Designing a minibinder against CymR

A tryptophan, presenting its broad indole ring from a helix, is the landmark of this site on CymR, an HTH-type transcriptional regulator from unclassified Verrucomicrobiota.

Target sequence (possibly one domain of the protein): MKISTKGHYGLLSLIDVALNQADGPVTLNDIALRQSLSVKYLWQVLNPLKASGFLKTTRGAKGGYVLARQPENITMLDVLTTLEGPISILKCVTQEESCPRVRSCVGRTVWANVNQTIEKVLADTTLAKLLYQQTPTGSGKTTGACQ

Starting binder, 68 residues: DNYFKKFSTKELEEILEELYEIAQDLKDLLAKAAKSGDKKAERQIQEQLEDVFDMRNEVIEVLRERNQ

The predicted pose of the binder on its target:
């Protein structure tokens, strides 16, 4: 498994919307400026999140993004699966046909258990939990420059 | 490789409307940054406008190819 920059910035964008939507819908331009991201890249990250029902938009001069689900109903597993596809640390864990030894391999059992553990941790980690770990004044700055 | 080829023609037309609104918002922000003399903000906003125009050109390219 490899969590790409797309998954990382997708999460940061959801946090940004959650923290700022109390003052009205959050524009793509404001997120891009706060996170030091190009509008093109950010749009490509946010579009799948909107299509999958994590975000919704409003139109007009005061338009922008808001969360389409409560933060306690948004898990990191759902976000990452939407942006990156299924969690798989090894091909033989999720694609039995990729390894001729898949049915008898003791090592595969270990990696399947690790993969399930990762999925459980991500499923148990909600946007609400991440928001409780941050103060409103620090969220935009601590998330905007990650490499 | 053009990211926008995966969208339908109707979706691309809706995307063009969205890009227009994004560009108008950036132009308003640019005017505010220019009035305040914030040169760093002006450069950042100008770069974002260039991105939006590049996206618009990519969408238009797909639409033109579909009309041939």
């Amino acid at each position: 498994m490899k969590i790409s920059t797309k998954g990382h910035y997708g999460l940061l964008s959801l946090i940004d919307v959650a923290l700022n939507q109390a003052d009205g819908p959050v524009t793509l331009n404001d997120i891009a400026l706060r996170q030091s991201l190009s509008v093109k890249y950010l749009w490509q990250v946010l579009n799948p999140l909107k299509a999958s029902g994590f975000l919704k938009t409003t139109r007009g001069a005061k338009g922008g993004y808001v969360l389409a689900r409560q933060p306690e109903n948004i898990t990191m597993l759902d976000v990452l699966t939407t942006l990156e596809g299924p969690i798989s640390i090894l091909k033989c864990v999720t694609q039995e046909e990729s390894c001729p030894r898949v049915r008898s391999c003791v090592g595969r059992t270990v990696w399947a258990n690790v993969n399930q553990t990762i999925e459980k941790v991500l499923a148990d980690t909600t946007l609400a939990k991440l928001l409780y770990q941050q103060t409103p004044t620090g969220s935009g700055k601590t998330t905007g420059a990650c490499q | 490789d053009n990211y926008f080829k995966k969208f339908s023609t109707k979706e691309l037309e809706e995307i063009l409307e969205e890009l227009y609104e994004i560009a108008q918002d950036l132009k308003d922000l640019l005017a505010k940054a220019a009035k305040s003399g914030d040169k760093k903000a002006e450069r950042q906003i100008q770069e974002q406008l260039e991105d939006v125009f590049d996206m618009r050109n990519e969408v238009i390219e797909v639409l033109r190819e579909r009309n041939q």

The binder uses two helices and an N-terminal loop to meet the target around that tryptophan, W43. All structures and changes in binding here come from computation, not experiment. Each mutant is made from, and compared with, the best design so far, called the incumbent.

1. What do L26Q in helix 1 and M55W in helix 2 do? Prediction: they are expected to impair binding severely. In the incumbent, L26 rests against target N29, and M55 against target K40 and W43. Tryptophan may be too bulky to replace the flexible methionine, but the mutant cannot be placed reliably and either mutation could be responsible.

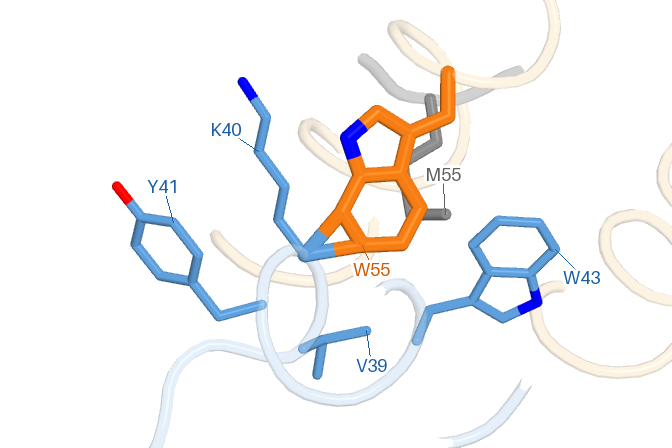
M55W near target V39, K40, Y41 and W43, with the old side chain gray, the new one orange and target residues blue. In every panel, a dashed line is a polar contact in that particular model; some don't hold up in repeat predictions, and the text doesn't count them.

2. How does the binder fare with Y3I and I15G? Prediction: computed binding goes down sharply, leaving the pose uncertain. Loop residue Y3 lies against target W43 and Q44, and I15 meets W43 from helix 1. Together the mutations probably strip cover from the indole, and glycine may also loosen the helix.

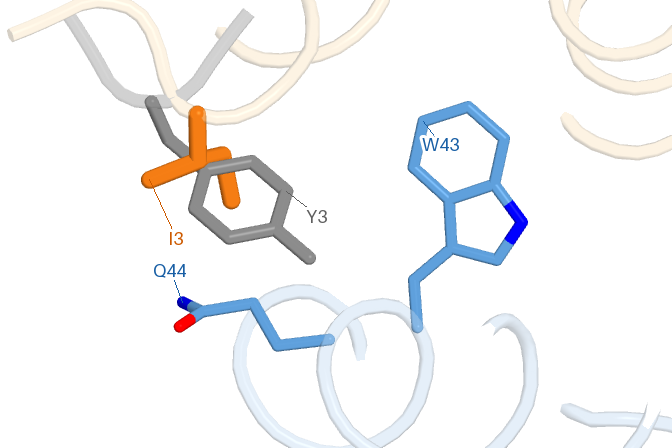
Y3I beside target W43 and Q44.

3. What follows from I15Y with I45F? Prediction: this mutant is expected to be a much weaker binder, with no dependable pose. I15 contacts target W43, while I45 in helix 2 only grazes target L33. Either new ring could crowd the interface or the binder's own core.

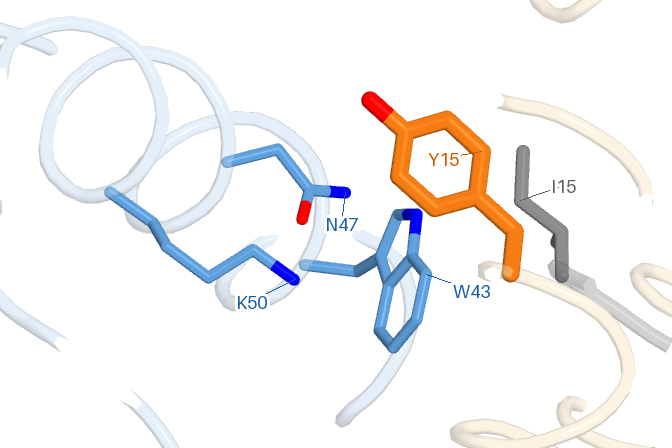
I15Y with target W43, N47 and K50.

4. What is the effect of F4E and E58D? Prediction: the pair is predicted to impair binding greatly, and placement becomes doubtful. F4 in the loop lies on target W43, and E58 in helix 2 forms a salt bridge with target K40. Glutamate is a poor substitute for a nonpolar ring, and the shorter aspartate may not reach the lysine.

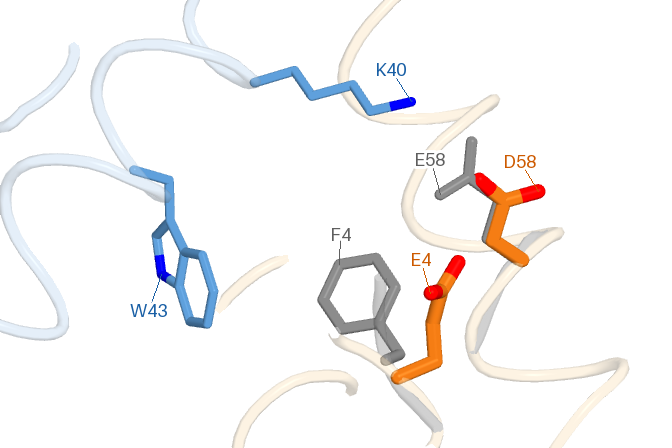
E58D and F4E, overlaid on the incumbent's pose, with target K40 and W43.

5. How do Y3A and E18D compare with the incumbent? Prediction: computed binding goes far down, and no clear pose emerges. Y3 covers target W43 and Q44, while E18 in helix 1 both touches W43 and hydrogen-bonds to it. Shortening them plausibly withdraws two partners from the tryptophan at once.

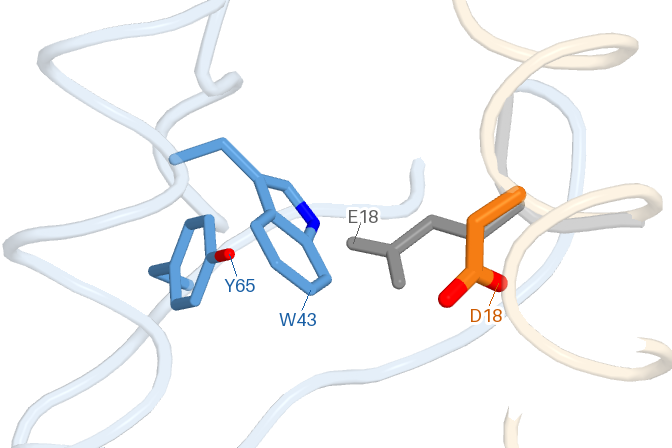
E18D, overlaid on the incumbent's pose, with target W43 and Y65.

6. What does E21D in helix 1 do? Prediction: it is predicted to improve binding. E21 has no lasting target contact, whereas D21 forms a salt bridge with target R59, and binder D25 gains a hydrogen bond to target N29. The charge is unchanged, so the shorter side chain probably positions it better. This mutant becomes the incumbent.

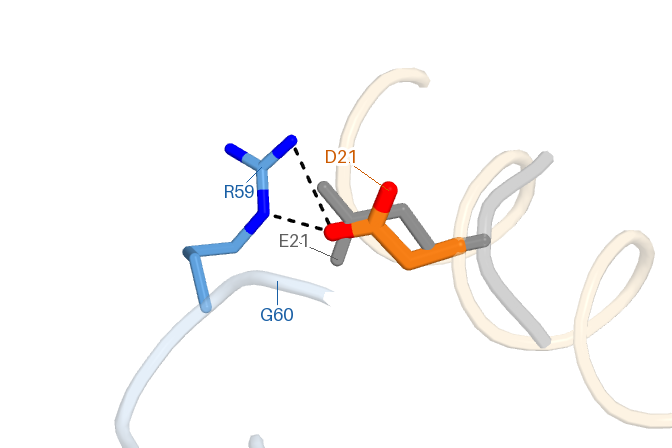
E21D beside target R59 and G60.

7. What happens with Y3F and Q48Y? Prediction: a far weaker binder is expected, its pose unresolved. Y3, against target W43 and Q44, loses only a hydroxyl. Q48 in helix 2 contacts target S38 and V39 and hydrogen-bonds to the backbone of L37 and V39. A tyrosine could hardly copy that amide's geometry, making Q48Y the likelier, though unproven, cause.

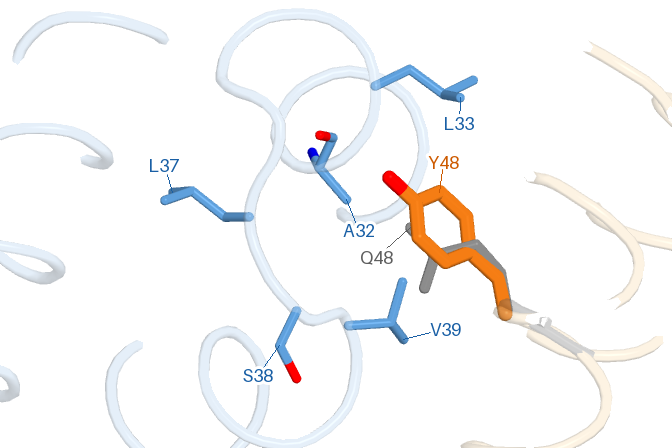
Q48Y with target A32, L33, L37, S38 and V39.

8. How does E18Q fare on its own? Prediction: computed binding goes down steeply, with no trustworthy pose. E18 lies against target W43 and hydrogen-bonds to it. Glutamine is similar in size and can also accept a hydrogen bond, so the lost charge may matter, perhaps because target K50 is nearby.

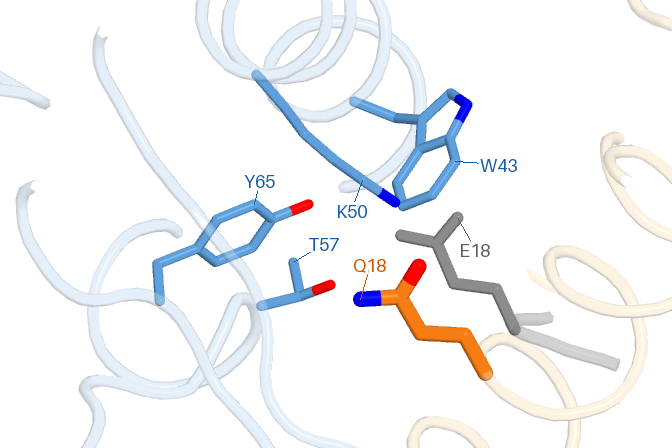
E18Q with target W43, K50, T57 and Y65.

9. What comes of E17K and L29F, both in helix 1? Prediction: they are expected to impair binding heavily, leaving the arrangement in doubt. E17 forms a salt bridge with target R59, which a lysine would tend to repel. Binder L29 just brushes target N29, and the effect of a ring there cannot be separated out.

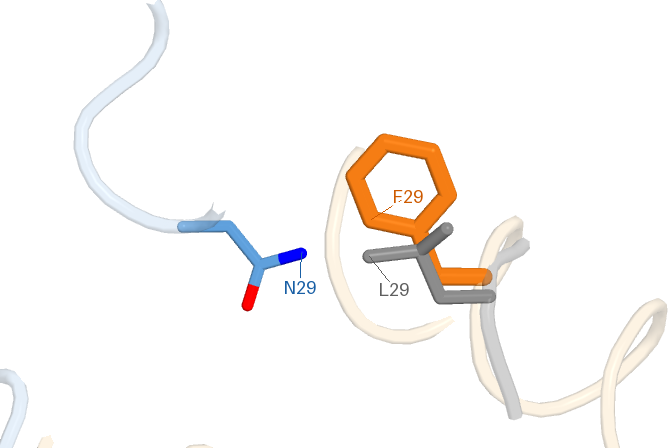
Binder mutation L29F beside target N29.

10. What do L29M and Q44R in the binder do? Prediction: the mutant is expected to be a stronger binder. M29 settles against target N29, which leucine scarcely reaches. In helix 2, R44 lies along target L33, where glutamine has no persistent contact. Long, flexible side chains seem to suit this edge of the site, though their separate shares are unknown. Both join E21D in the new incumbent.

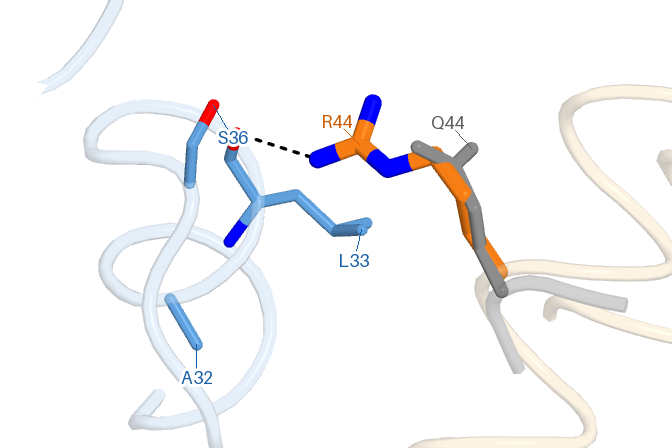
Binder mutation Q44R with target A32, L33 and S36.

11. What is the effect of I22R in helix 1? Prediction: computed binding goes down a long way, and the pose is unreliable. I22 nestles against target L28 and makes a backbone hydrogen bond with target N29. A long, charged side chain probably fits badly into this close, nonpolar contact.

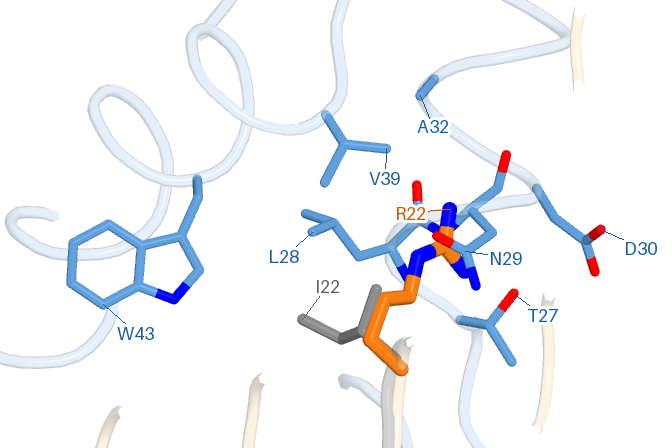
I22R, overlaid on the incumbent's pose, with target L28, N29, V39, W43 and their neighbours.

12. How does the binder respond to E58I? Prediction: the mutation is predicted to impair binding severely, with no convincing pose. Isoleucine cannot replace the salt bridge from E58 to target K40. Together with the earlier E58D mutant, this suggests that charge matters here, and possibly reach too.

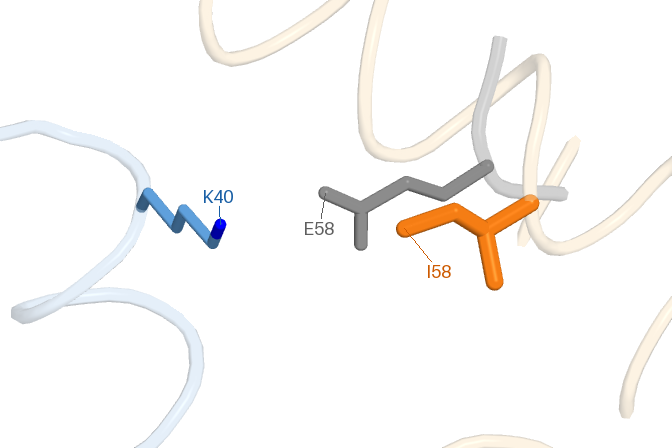
E58I beside target K40.

13. What follows from F7Y with E18V? Prediction: this is expected to be a much weaker binder, of uncertain orientation. Loop residue F7 only skims target W43 and N47 in the incumbent. Valine loses both the charge of E18 and its hydrogen bond to W43, which could suffice given the result for E18Q.

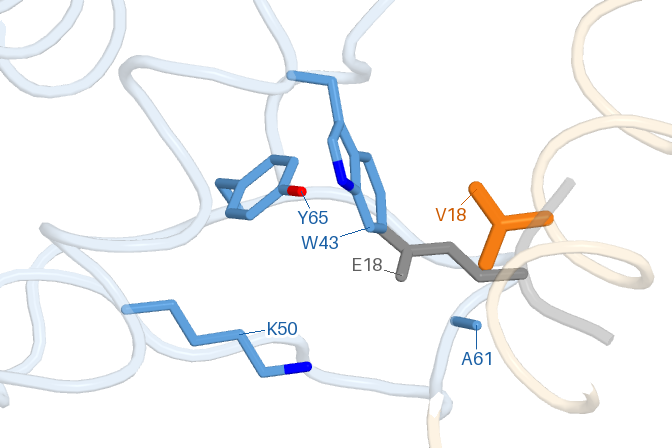
E18V with target W43, K50, A61 and Y65.

14. How do F7I and E17Y fare together? Prediction: computed binding goes down drastically, and the mutant cannot be positioned with confidence. F7 lightly touches target W43 and N47, while E17 pairs with target R59. As with E17K, losing that salt bridge is a plausible cause, but neither mutant isolates it.

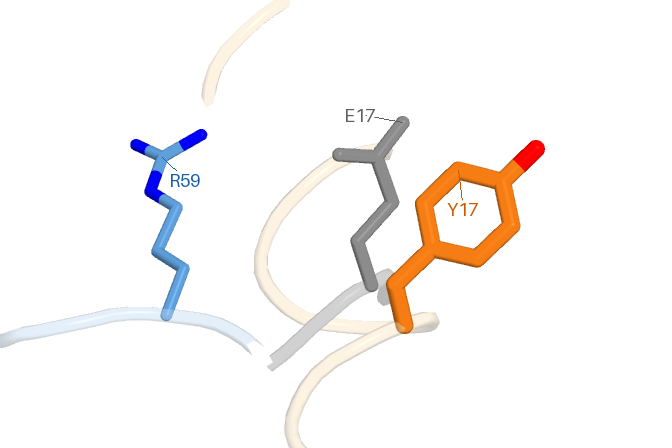
E17Y beside target R59.

15. What happens with D25G and L26A in helix 1? Prediction: the pair is predicted to improve binding. D25 gives up its hydrogen bond to target N29 and L26 its close packing there, leaving only glancing contacts. Binder Q48 now hydrogen-bonds to both the side chain and backbone of N29, releasing target L37 and S38. Binder E17 gains a backbone hydrogen bond with target R59, while E18 no longer packs against W43. The smaller residues may let the binder settle differently around N29. Both mutations enter the incumbent.

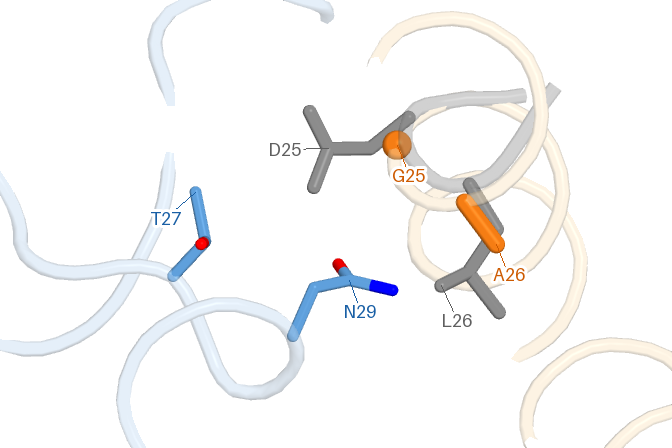
D25G and L26A with target T27 and N29.

16. What does D28E in helix 1 do? Prediction: computed binding is essentially unchanged. Neither side chain keeps a target contact, which may explain the indifference. The backbone hydrogen bond between binder E17 and target R59 disappears, at no evident cost. The incumbent stays.

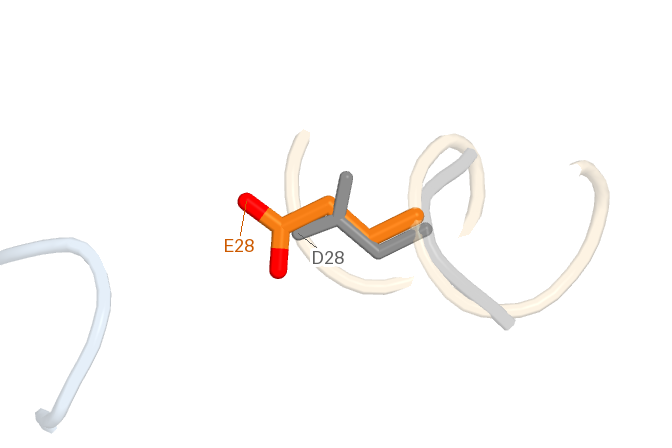
The binder's D28E mutation, with no target residue close enough to draw.

The best design carries E21D, D25G, L26A, L29M and Q44R. It is expected to be a far stronger binder than the starting design, and its interface is modelled with confidence.

Final sequence: DNYFKKFSTKELEEILEELYDIAQGAKDMLAKAAKSGDKKAERRIQEQLEDVFDMRNEVIEVLRERNQ

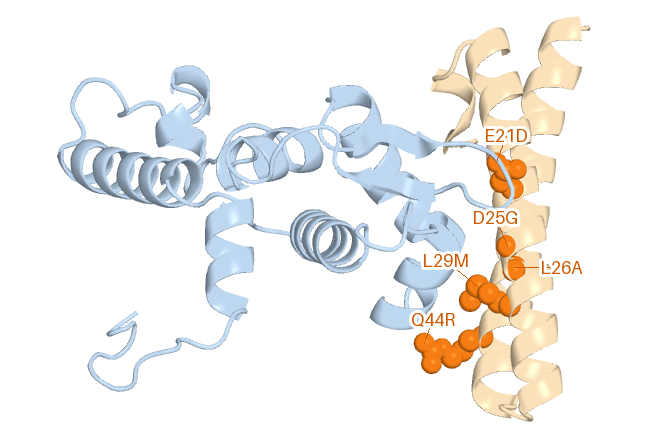
The final complex, with the target pale blue, the binder pale orange and side chains that differ from the start as orange spheres.

The predictions favor a binder that surrounds target W43 with aromatic and nonpolar side chains, here Y3, F4, F7, I15 and M55, although these are only tested in paired mutations. They also favor well-placed acids facing the target's basic residues: E17 and D21 at R59, E58 at K40, and E18 at K50, where it also hydrogen-bonds to W43. Single mutations give the clearest support for glutamate at 18 and 58, aspartate at 21, and isoleucine over arginine at 22, against target L28.

Around target N29 and L33, the predictions favor small residues at binder positions 25 and 26, long flexible ones at 29 and 44, and a glutamine at 48 for hydrogen bonding. They argue against neutralizing the interface acids or putting a large charged group at 22 and, less certainly, against thinning the cover on W43 or adding bulky rings at 15, 48 or 55.